The target is a DUF503 domain-containing protein from Bacillota.

Target sequence: MYIAAIRALLKLTDRGTLKDKRRVVKGFLAEMERECRVSATETGWQDSTAFFEAGLCKATSDHRVAERVIDHVSRRIYEDPRFCYVELRTEIIPMG

Starting nanobody, numbered sequentially along the chain: QVQLVESGGGLVQAGGSLRLSCAASGRSISTSPVGWFRQAPGKEREFVAVVVSRGGYADYAHSVKGRFTISRDNAKNTVYLQMNSLKPEDTAVYYCAVKIFYRVLESEYYWGQGTQVTVSS

Predicted structure:
């Protein structure tokens, strides 16, 4: 089994209130879970109006599946017009 | 291990300025997001500012926007908080923190000891 792991540090394109940012983050996490079938959560900088960190992961049957998950998630994030700074770190973790 | 030491706090009159420093040792923080936080007596610690790694992008709490500036000097492994137009409500112990990643989804926050800022009216 392999775990696809992704850490994203994202800056919102549209400057708003902290409430506006939290709404965007909630929507993003839900979209990633629904559309990419990953577990996704906010992992840092929750009180920033412009930045947040997300952790995303998925258990996979083999390494190539984990690679495709990472590619799909990464492309979805980089193409998202809601974010103007995207920094991704990725890892494929062999388990068991 | 990383150790963070804040300095530059003190007593200042309202309208004044201070520059806080957060010097890191044991590990480079040049690629890590670094934040400033503050805690007044009897209150919860609150976010003040963050600077991300390369590129110099920063964000601020609403209460300090336009008055405070966070910056980074990677050659000195140090982060600064320039505080202008200080108000009595800015009185607090100020802490810097860095988030260090050991793996993509494994991290720890490291905190400094804090520096006292007191703004008199």
């Amino acid at each position: 089994m392999y775990i696809a792991a992704i850490r994203a540090l994202l800056k919102l394109t549209d400057r708003g209130t902290l409430k506006d940012k939290r709404r965007v983050v909630k929507g993003f996490l839900a979209e990633m879970e629904r559309e990419c079938r990953v577990s996704a959560t906010e992992t840092g900088w929750q009180d920033s109006t412009a930045f947040f960190e997300a952790g995303l992961c998925k258990a996979t049957s083999d390494h190539r599946v984990a690679e495709r998950v990472i590619d799909h998630v990464s492309r979805r994030i980089y193409e998202d017009p809601r974010f103007c700074y995207v920094e991704l770190r990725t890892e494929i973790i062999p388990m068991g | 291990q990383v150790q963070l030491v804040e300095s530059g706090g003190g007593l200042v009159q309202a309208g004044g300025s201070l520059r806080l420093s957060c010097a890191a040792s044991g590990r480079s923080i040049s690629t890590s997001p670094v934040g400033w936080f503050r805690q007044a007596p009897g209150k919860e610690r609150e976010f003040v500012a963050v600077v991300v790694s390369r590129g110099g992008y920063a964000d601020y709490a609403h209460s300090v926007k336009g008055r405070f500036t966070i910056s980074r000097d990677n050659a000195k492994n140090t982060v600064y908080l320039q505080m202008n137009s200080l108000k009595p409500e800015d009185t607090a112990v100020y802490y810097c923190a860095v988030k260090i990643f050991y793996r993509v989804l494994e991290s720890e926050y490291y905190w400094g000891q804090g520096t006292q800022v007191t703004v008199s009216s």

Every structure and outcome here comes from computational prediction, and none is measured.

## Design 1

We begin with Val104Asp in the binder's CDR3. The valine nestles against target residues 5–7 and 89–91, making backbone hydrogen bonds to Arg7 and Glu91.

The design scores far below the baseline, our starting nanobody. Aspartate keeps no stable contact, probably because a charge is costly to bury here, especially beside the target's Glu91.

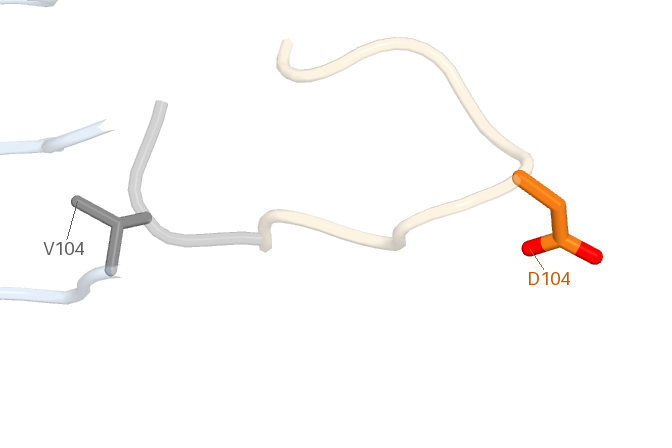
Val104Asp, with the old side chain gray and the new one orange; target residues, blue in close-ups, are too distant to appear here. In every panel, a dashed line is a polar contact in that particular model; a bond that most other predictions lack is treated as absent in the text.

## Design 2

Next come Ser32Ala, Tyr57Leu, Ala58Thr and Lys99Arg. Binder Ser32 has no lasting contact, Tyr57 rests on the target's Lys11, Phe51 and Tyr85, and Ala58 grazes Phe51. Binder Lys99 pairs with target Glu53 and hydrogen-bonds to the Thr43 backbone.

Together they are predicted to be very damaging. Of the tyrosine's partners, leucine retains only Tyr85. Arginine keeps lysine's bonds but approaches the target's Arg7, so repulsion may contribute.

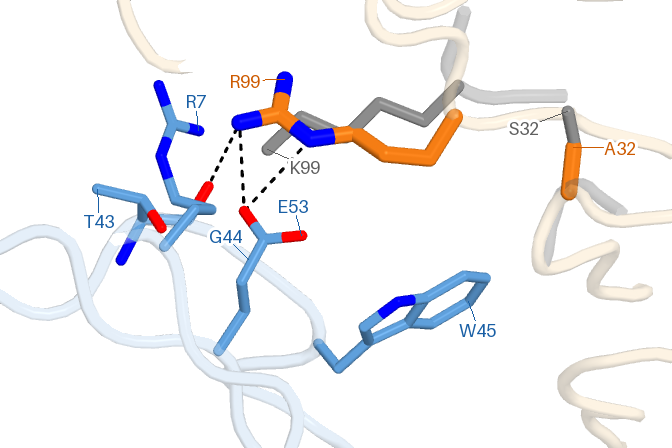
Lys99Arg and Ser32Ala, with target Arg7, Thr43, Trp45 and Glu53.

## Design 3

Now take Pro33Leu, Tyr57Glu, Arg103Lys and Leu105Phe. The proline lies against target Trp45, the tyrosine covers the Phe51 patch, the arginine pairs with Glu91, and the leucine meets Ala5, Arg7 and Gly55.

This combination falls far below the baseline. The model cannot place the binder reliably, so we cannot say which mutation is responsible.

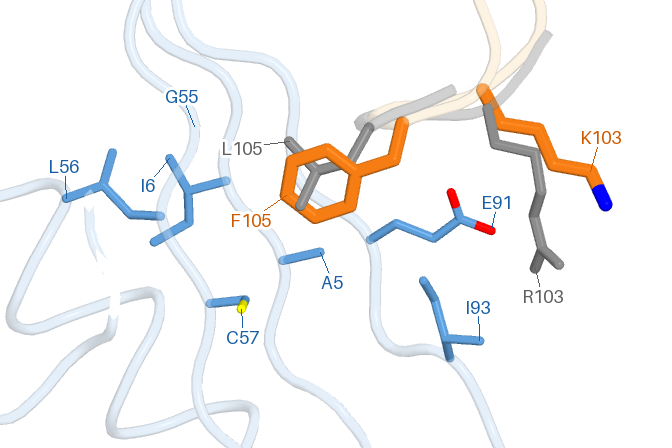
Leu105Phe and Arg103Lys, with target Ala5, Gly55, Glu91 and Ile93.

## Design 4

Here we have Val34Gly, Tyr57Ser, Asp59Leu and Val104Ala. Binder Val34 brushes target Trp45, while Tyr57 and Val104 pack as before. Asp59, in CDR2, hydrogen-bonds to the target's loop at Ser48, Thr49 and Ala50.

The predicted damage is large, and no dependable pose emerges. Leucine cannot make aspartate's side-chain bonds, and the other three mutations remove bulk, so several losses may add up.

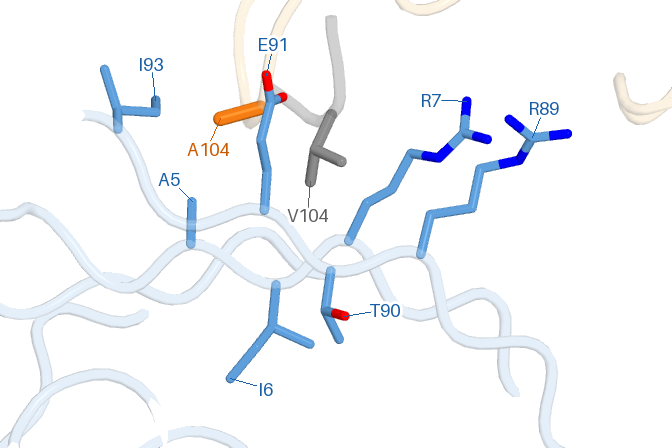
Val104Ala, with target residues 5–7, 89–91 and Ile93.

## Design 5

Pro33Thr and Val50Phe alter two binder residues that touch the target's Trp45. The valine also meets Phe51.

The pair scores well below the baseline. Threonine still reaches Trp45, but phenylalanine keeps only Phe51, and binder Phe47 leaves target Asp47. The larger ring may disturb the fit, though losing proline's rigidity could also matter.

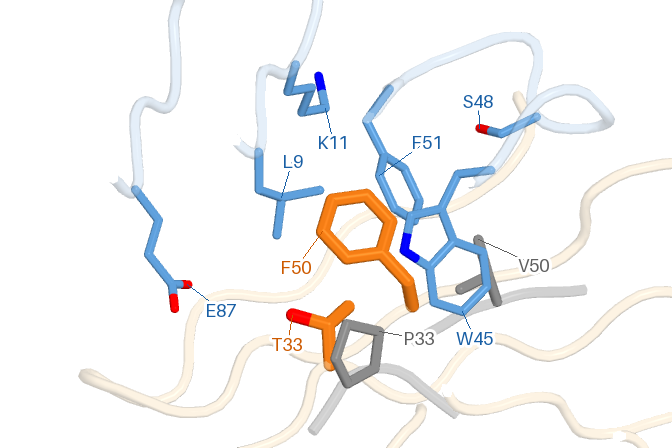
Val50Phe and Pro33Thr, with target Trp45, Ser48 and Phe51.

## Design 6

Consider Gly35His, Ser53Lys, Asp59Glu and Leu105Met. The glycine and serine only skim target Trp45 and Glu87, respectively. The aspartate holds the 48–50 loop, and the leucine sits by the target's Ala5.

We land far below the baseline, with the binder's placement uncertain. Every new side chain is longer, so crowding is plausible, but there are no trustworthy contacts to confirm it.

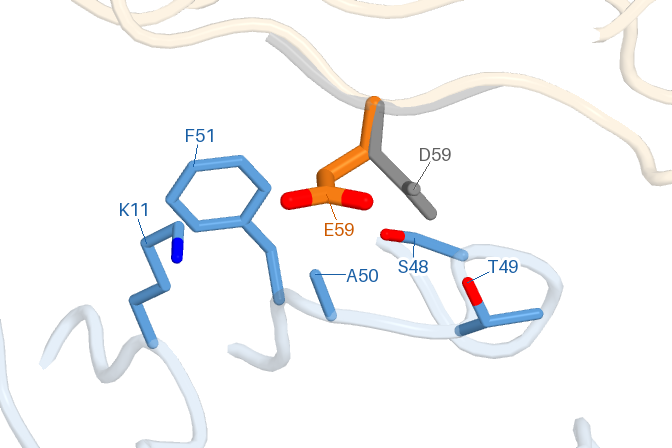
Asp59Glu overlaid on the baseline pose, with target Lys11, Ser48, Thr49, Ala50 and Phe51.

## Design 7

Pro33Tyr replaces the compact ring against target Trp45, and Asp59Ser shortens the binder's link to the 48–50 loop.

These are predicted to be severely damaging, again without a reliable pose. Serine may be too short for the loop, or tyrosine too large beside Trp45.

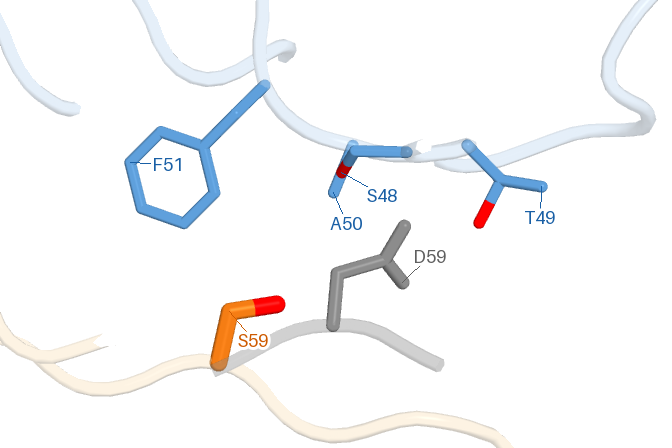
Asp59Ser, with target Ser48, Thr49, Ala50 and Phe51.

## Design 8

Val104Arg returns us to the valine lodged between the target's strands at Arg7 and Glu91.

On its own, it scores far below the baseline and leaves the pose unresolved. Both charges have now fared badly here, which suggests a need for a compact, nonpolar side chain.

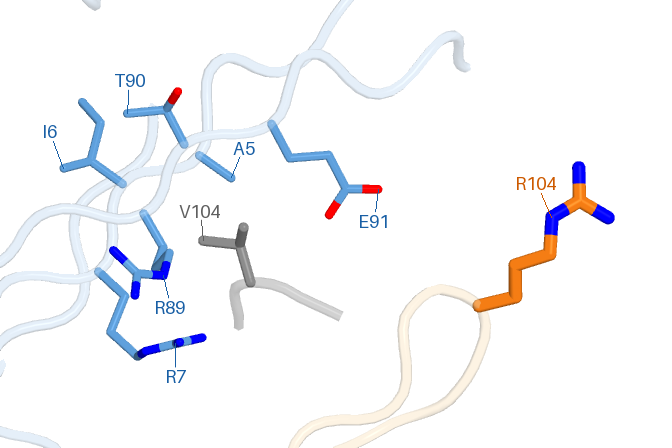
Val104Arg overlaid on the baseline pose, with target residues 5–7 and 89–91.

## Design 9

This design combines Val50Phe, Tyr57Arg, Asp59His and Phe101Tyr. The first three original residues all touch target Phe51, with Asp59 also bonding to the loop. Binder Phe101 lies across the target's Arg7 and Glu53.

The result is below the baseline. The new Phe50 adds target Leu9 and Tyr101 hydrogen-bonds to Glu53, but arginine merely grazes Tyr85, and histidine trades the loop for Lys11. The losses apparently outweigh the gains.

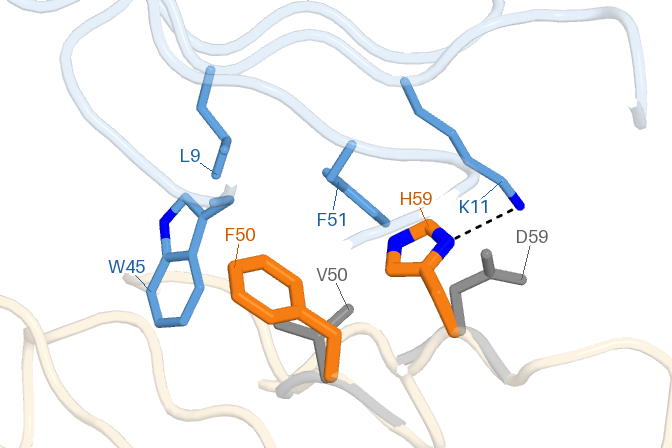
Asp59His and Val50Phe, with the old binder overlaid and target Leu9, Lys11, Trp45 and Phe51.

## Design 10

Now Phe101Tyr comes alone, adding a hydroxyl to the ring against target Arg7 and Glu53.

It is predicted to be advantageous and becomes the baseline. The ring keeps its packing and gains a hydrogen bond to Glu53, the likely source of the benefit. Elsewhere, binder Ser53 bonds to target Glu87, and Asp59 forms a salt bridge with target Arg15.

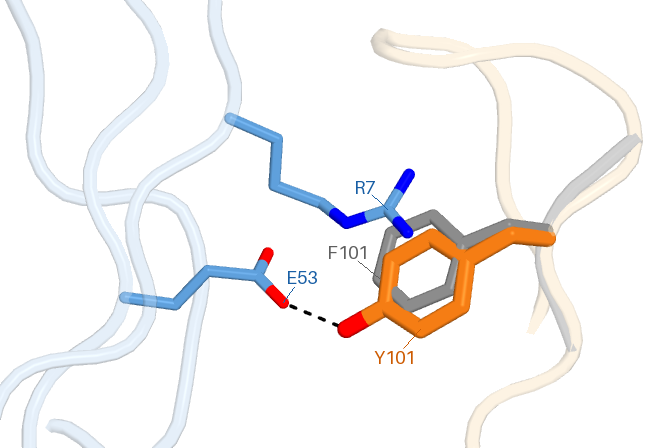
Phe101Tyr, with target Arg7 and Glu53.

## Design 11

Val52Ala and Gly55Ala both lie in CDR2. In this baseline, the valine touches target Leu9 and Phe51, while the glycine has no persistent partner.

The pair scores above the baseline, and we carry both forward. Binder Ala52 meets target Phe51 and Tyr85, Ala55 makes no steady contact, and the Ala58 backbone now bonds to target Lys11. CDR2 may be settling more comfortably, though we cannot credit either mutation separately.

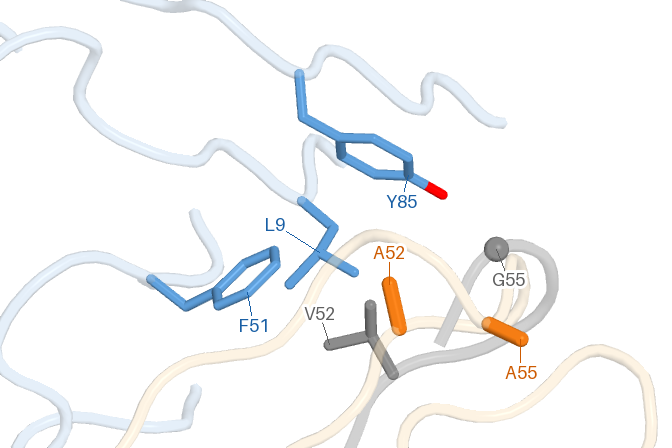
Val52Ala and Gly55Ala, with target Leu9, Phe51 and Tyr85.

## Design 12

Next are Val50Ile, Tyr57Asp, Asp59Tyr and Ala97Val. Binder Val50 touches target Trp45 and Phe51, Tyr57 now rests on Tyr85, Asp59 holds the loop and Arg15, and Ala97 brushes Trp45.

The set is predicted to be highly damaging. Positions 50 and 57 keep their partners, and valine packs against Trp45. The new Tyr59 lies on target Lys11, Phe51 and Tyr85, but that packing probably cannot replace aspartate's hydrogen bonds and salt bridge.

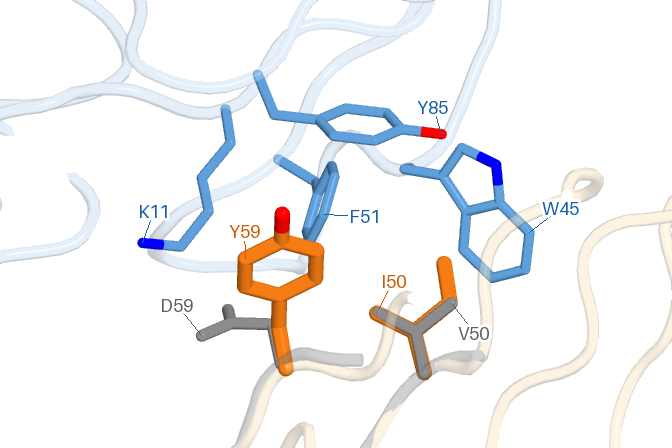
Asp59Tyr and Val50Ile, with the old binder overlaid and target Lys11, Trp45, Phe51 and Tyr85.

## Design 13

With Arg54Ala and Ala58Thr, we change an arginine that leans on target Tyr85 and an alanine whose backbone bonds to Lys11.

This one scores below the baseline. The Lys11 bond disappears, both new residues make only glancing contact, and binder Val50 leaves target Phe51. These losses may explain the drop in this setting.

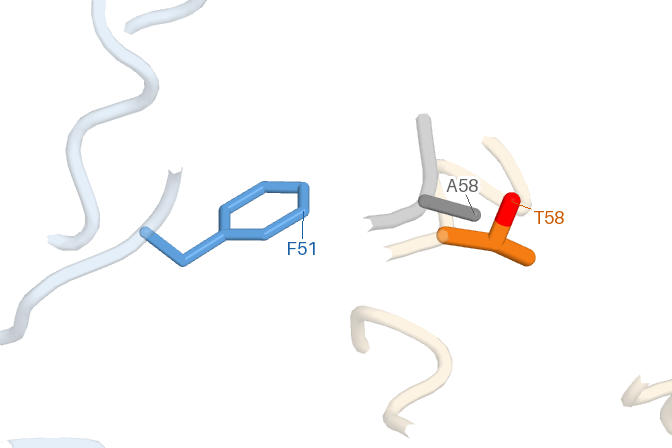
Ala58Thr, with target Phe51.

## Design 14

Gly35Val adds a side chain where the binder just skims target Trp45. Asp59Ser removes the carboxylate that engages the loop and Arg15.

The design comes in far below the baseline, and the pose shifts. Valine reaches target Trp45 and Phe51, while serine touches only Lys11. Added bulk, lost loop bonds or both could be displacing the binder.

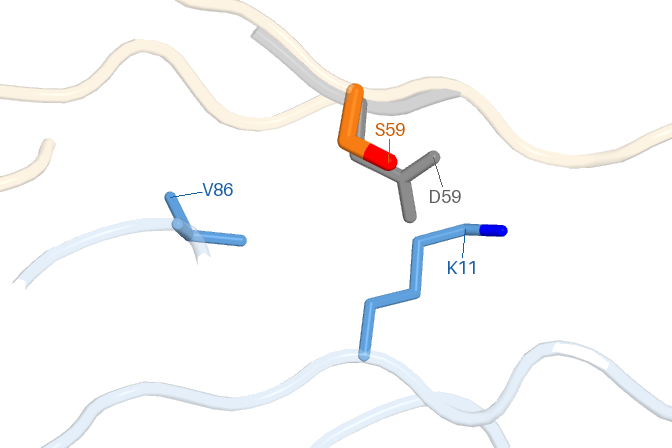
Asp59Ser, with the old binder overlaid and target Lys11 and Val86.

## Design 15

Ser53Gly, Arg54Ala, Tyr57Leu and Ala58Thr all fall in CDR2. The serine bonds to target Glu87, the arginine and tyrosine rest on Tyr85, and the alanine's backbone bonds to Lys11.

The combination is predicted to be advantageous, and all four join the baseline. Binder Leu57 packs against target Leu9, Lys11, Phe51 and Tyr85, and the Ala54 backbone takes over the bond to Glu87. Glycine may give CDR2 the flexibility for this arrangement. Notice that the other three mutations appeared in designs 2 or 13, which scored lower, so context seems to matter.

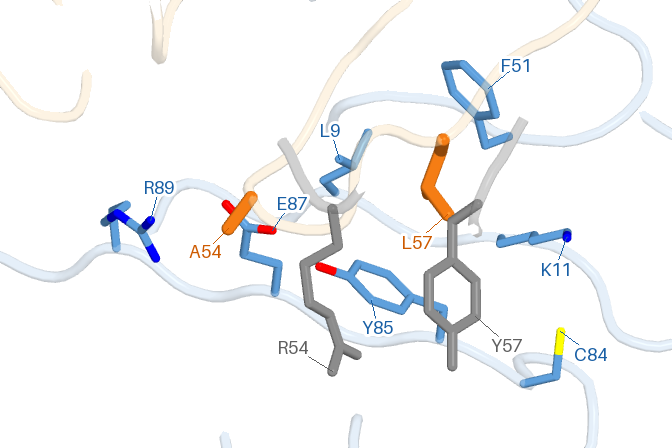
Tyr57Leu and Arg54Ala, with target Leu9, Lys11, Phe51, Tyr85 and Glu87.

## Design 16

Val104Ala trims two methyl groups from the residue packed against target positions 5–7 and 89–91.

It scores far below the baseline, which stays unchanged. The backbone bonds to target Arg7 and Glu91 survive, but the packing vanishes. Being nonpolar seems insufficient; the side chain must also fill the space.

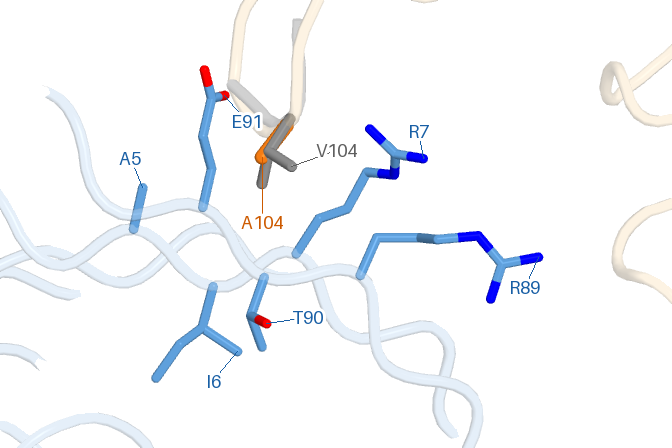
Val104Ala, with target residues 5–7 and 89–91.

## What the target asks of a binder

Design 15 is the best overall, scoring far above the start with a confidently predicted interface. It carries Val52Ala, Ser53Gly, Arg54Ala, Gly55Ala, Tyr57Leu, Ala58Thr and Phe101Tyr.

Final sequence: QVQLVESGGGLVQAGGSLRLSCAASGRSISTSPVGWFRQAPGKEREFVAVVAGAAGLTDYAHSVKGRFTISRDNAKNTVYLQMNSLKPEDTAVYYCAVKIYYRVLESEYYWGQGTQVTVSS

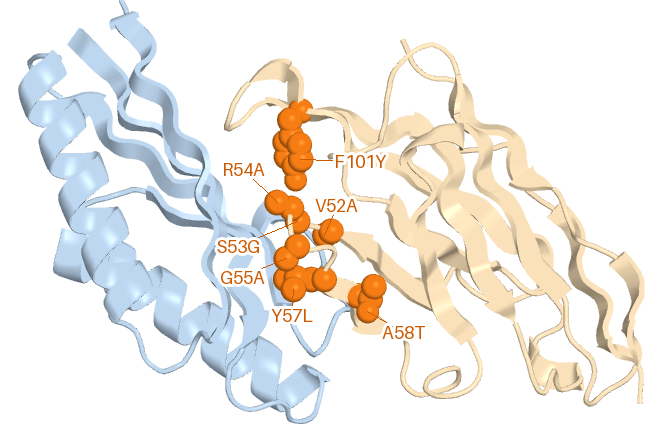
The final complex, with the target pale blue, the binder pale orange and the mutated side chains as orange spheres.

In CDR3, the predictions favor valine at 104, filling the space between two target strands, and tyrosine at 101, packing on target Arg7 and bonding to Glu53. Each preference rests on single mutations. Around them, the binder retains Lys99 and Arg103, paired with target Glu53 and Glu91, and Leu105 against target Ala5.

In CDR2, they favor aspartate at 59, facing the target's 48–50 loop and Arg15. Every design replacing it scores lower, although none changes it alone. They also favor small residues at 52–55 together with leucine at 57, covering target Leu9, Phe51 and Tyr85.

Above all, the predictions argue against charging or shrinking binder position 104. More tentatively, since those mutations came in groups, they argue against replacing Pro33 or enlarging Gly35 and Val50 beside the target's Trp45.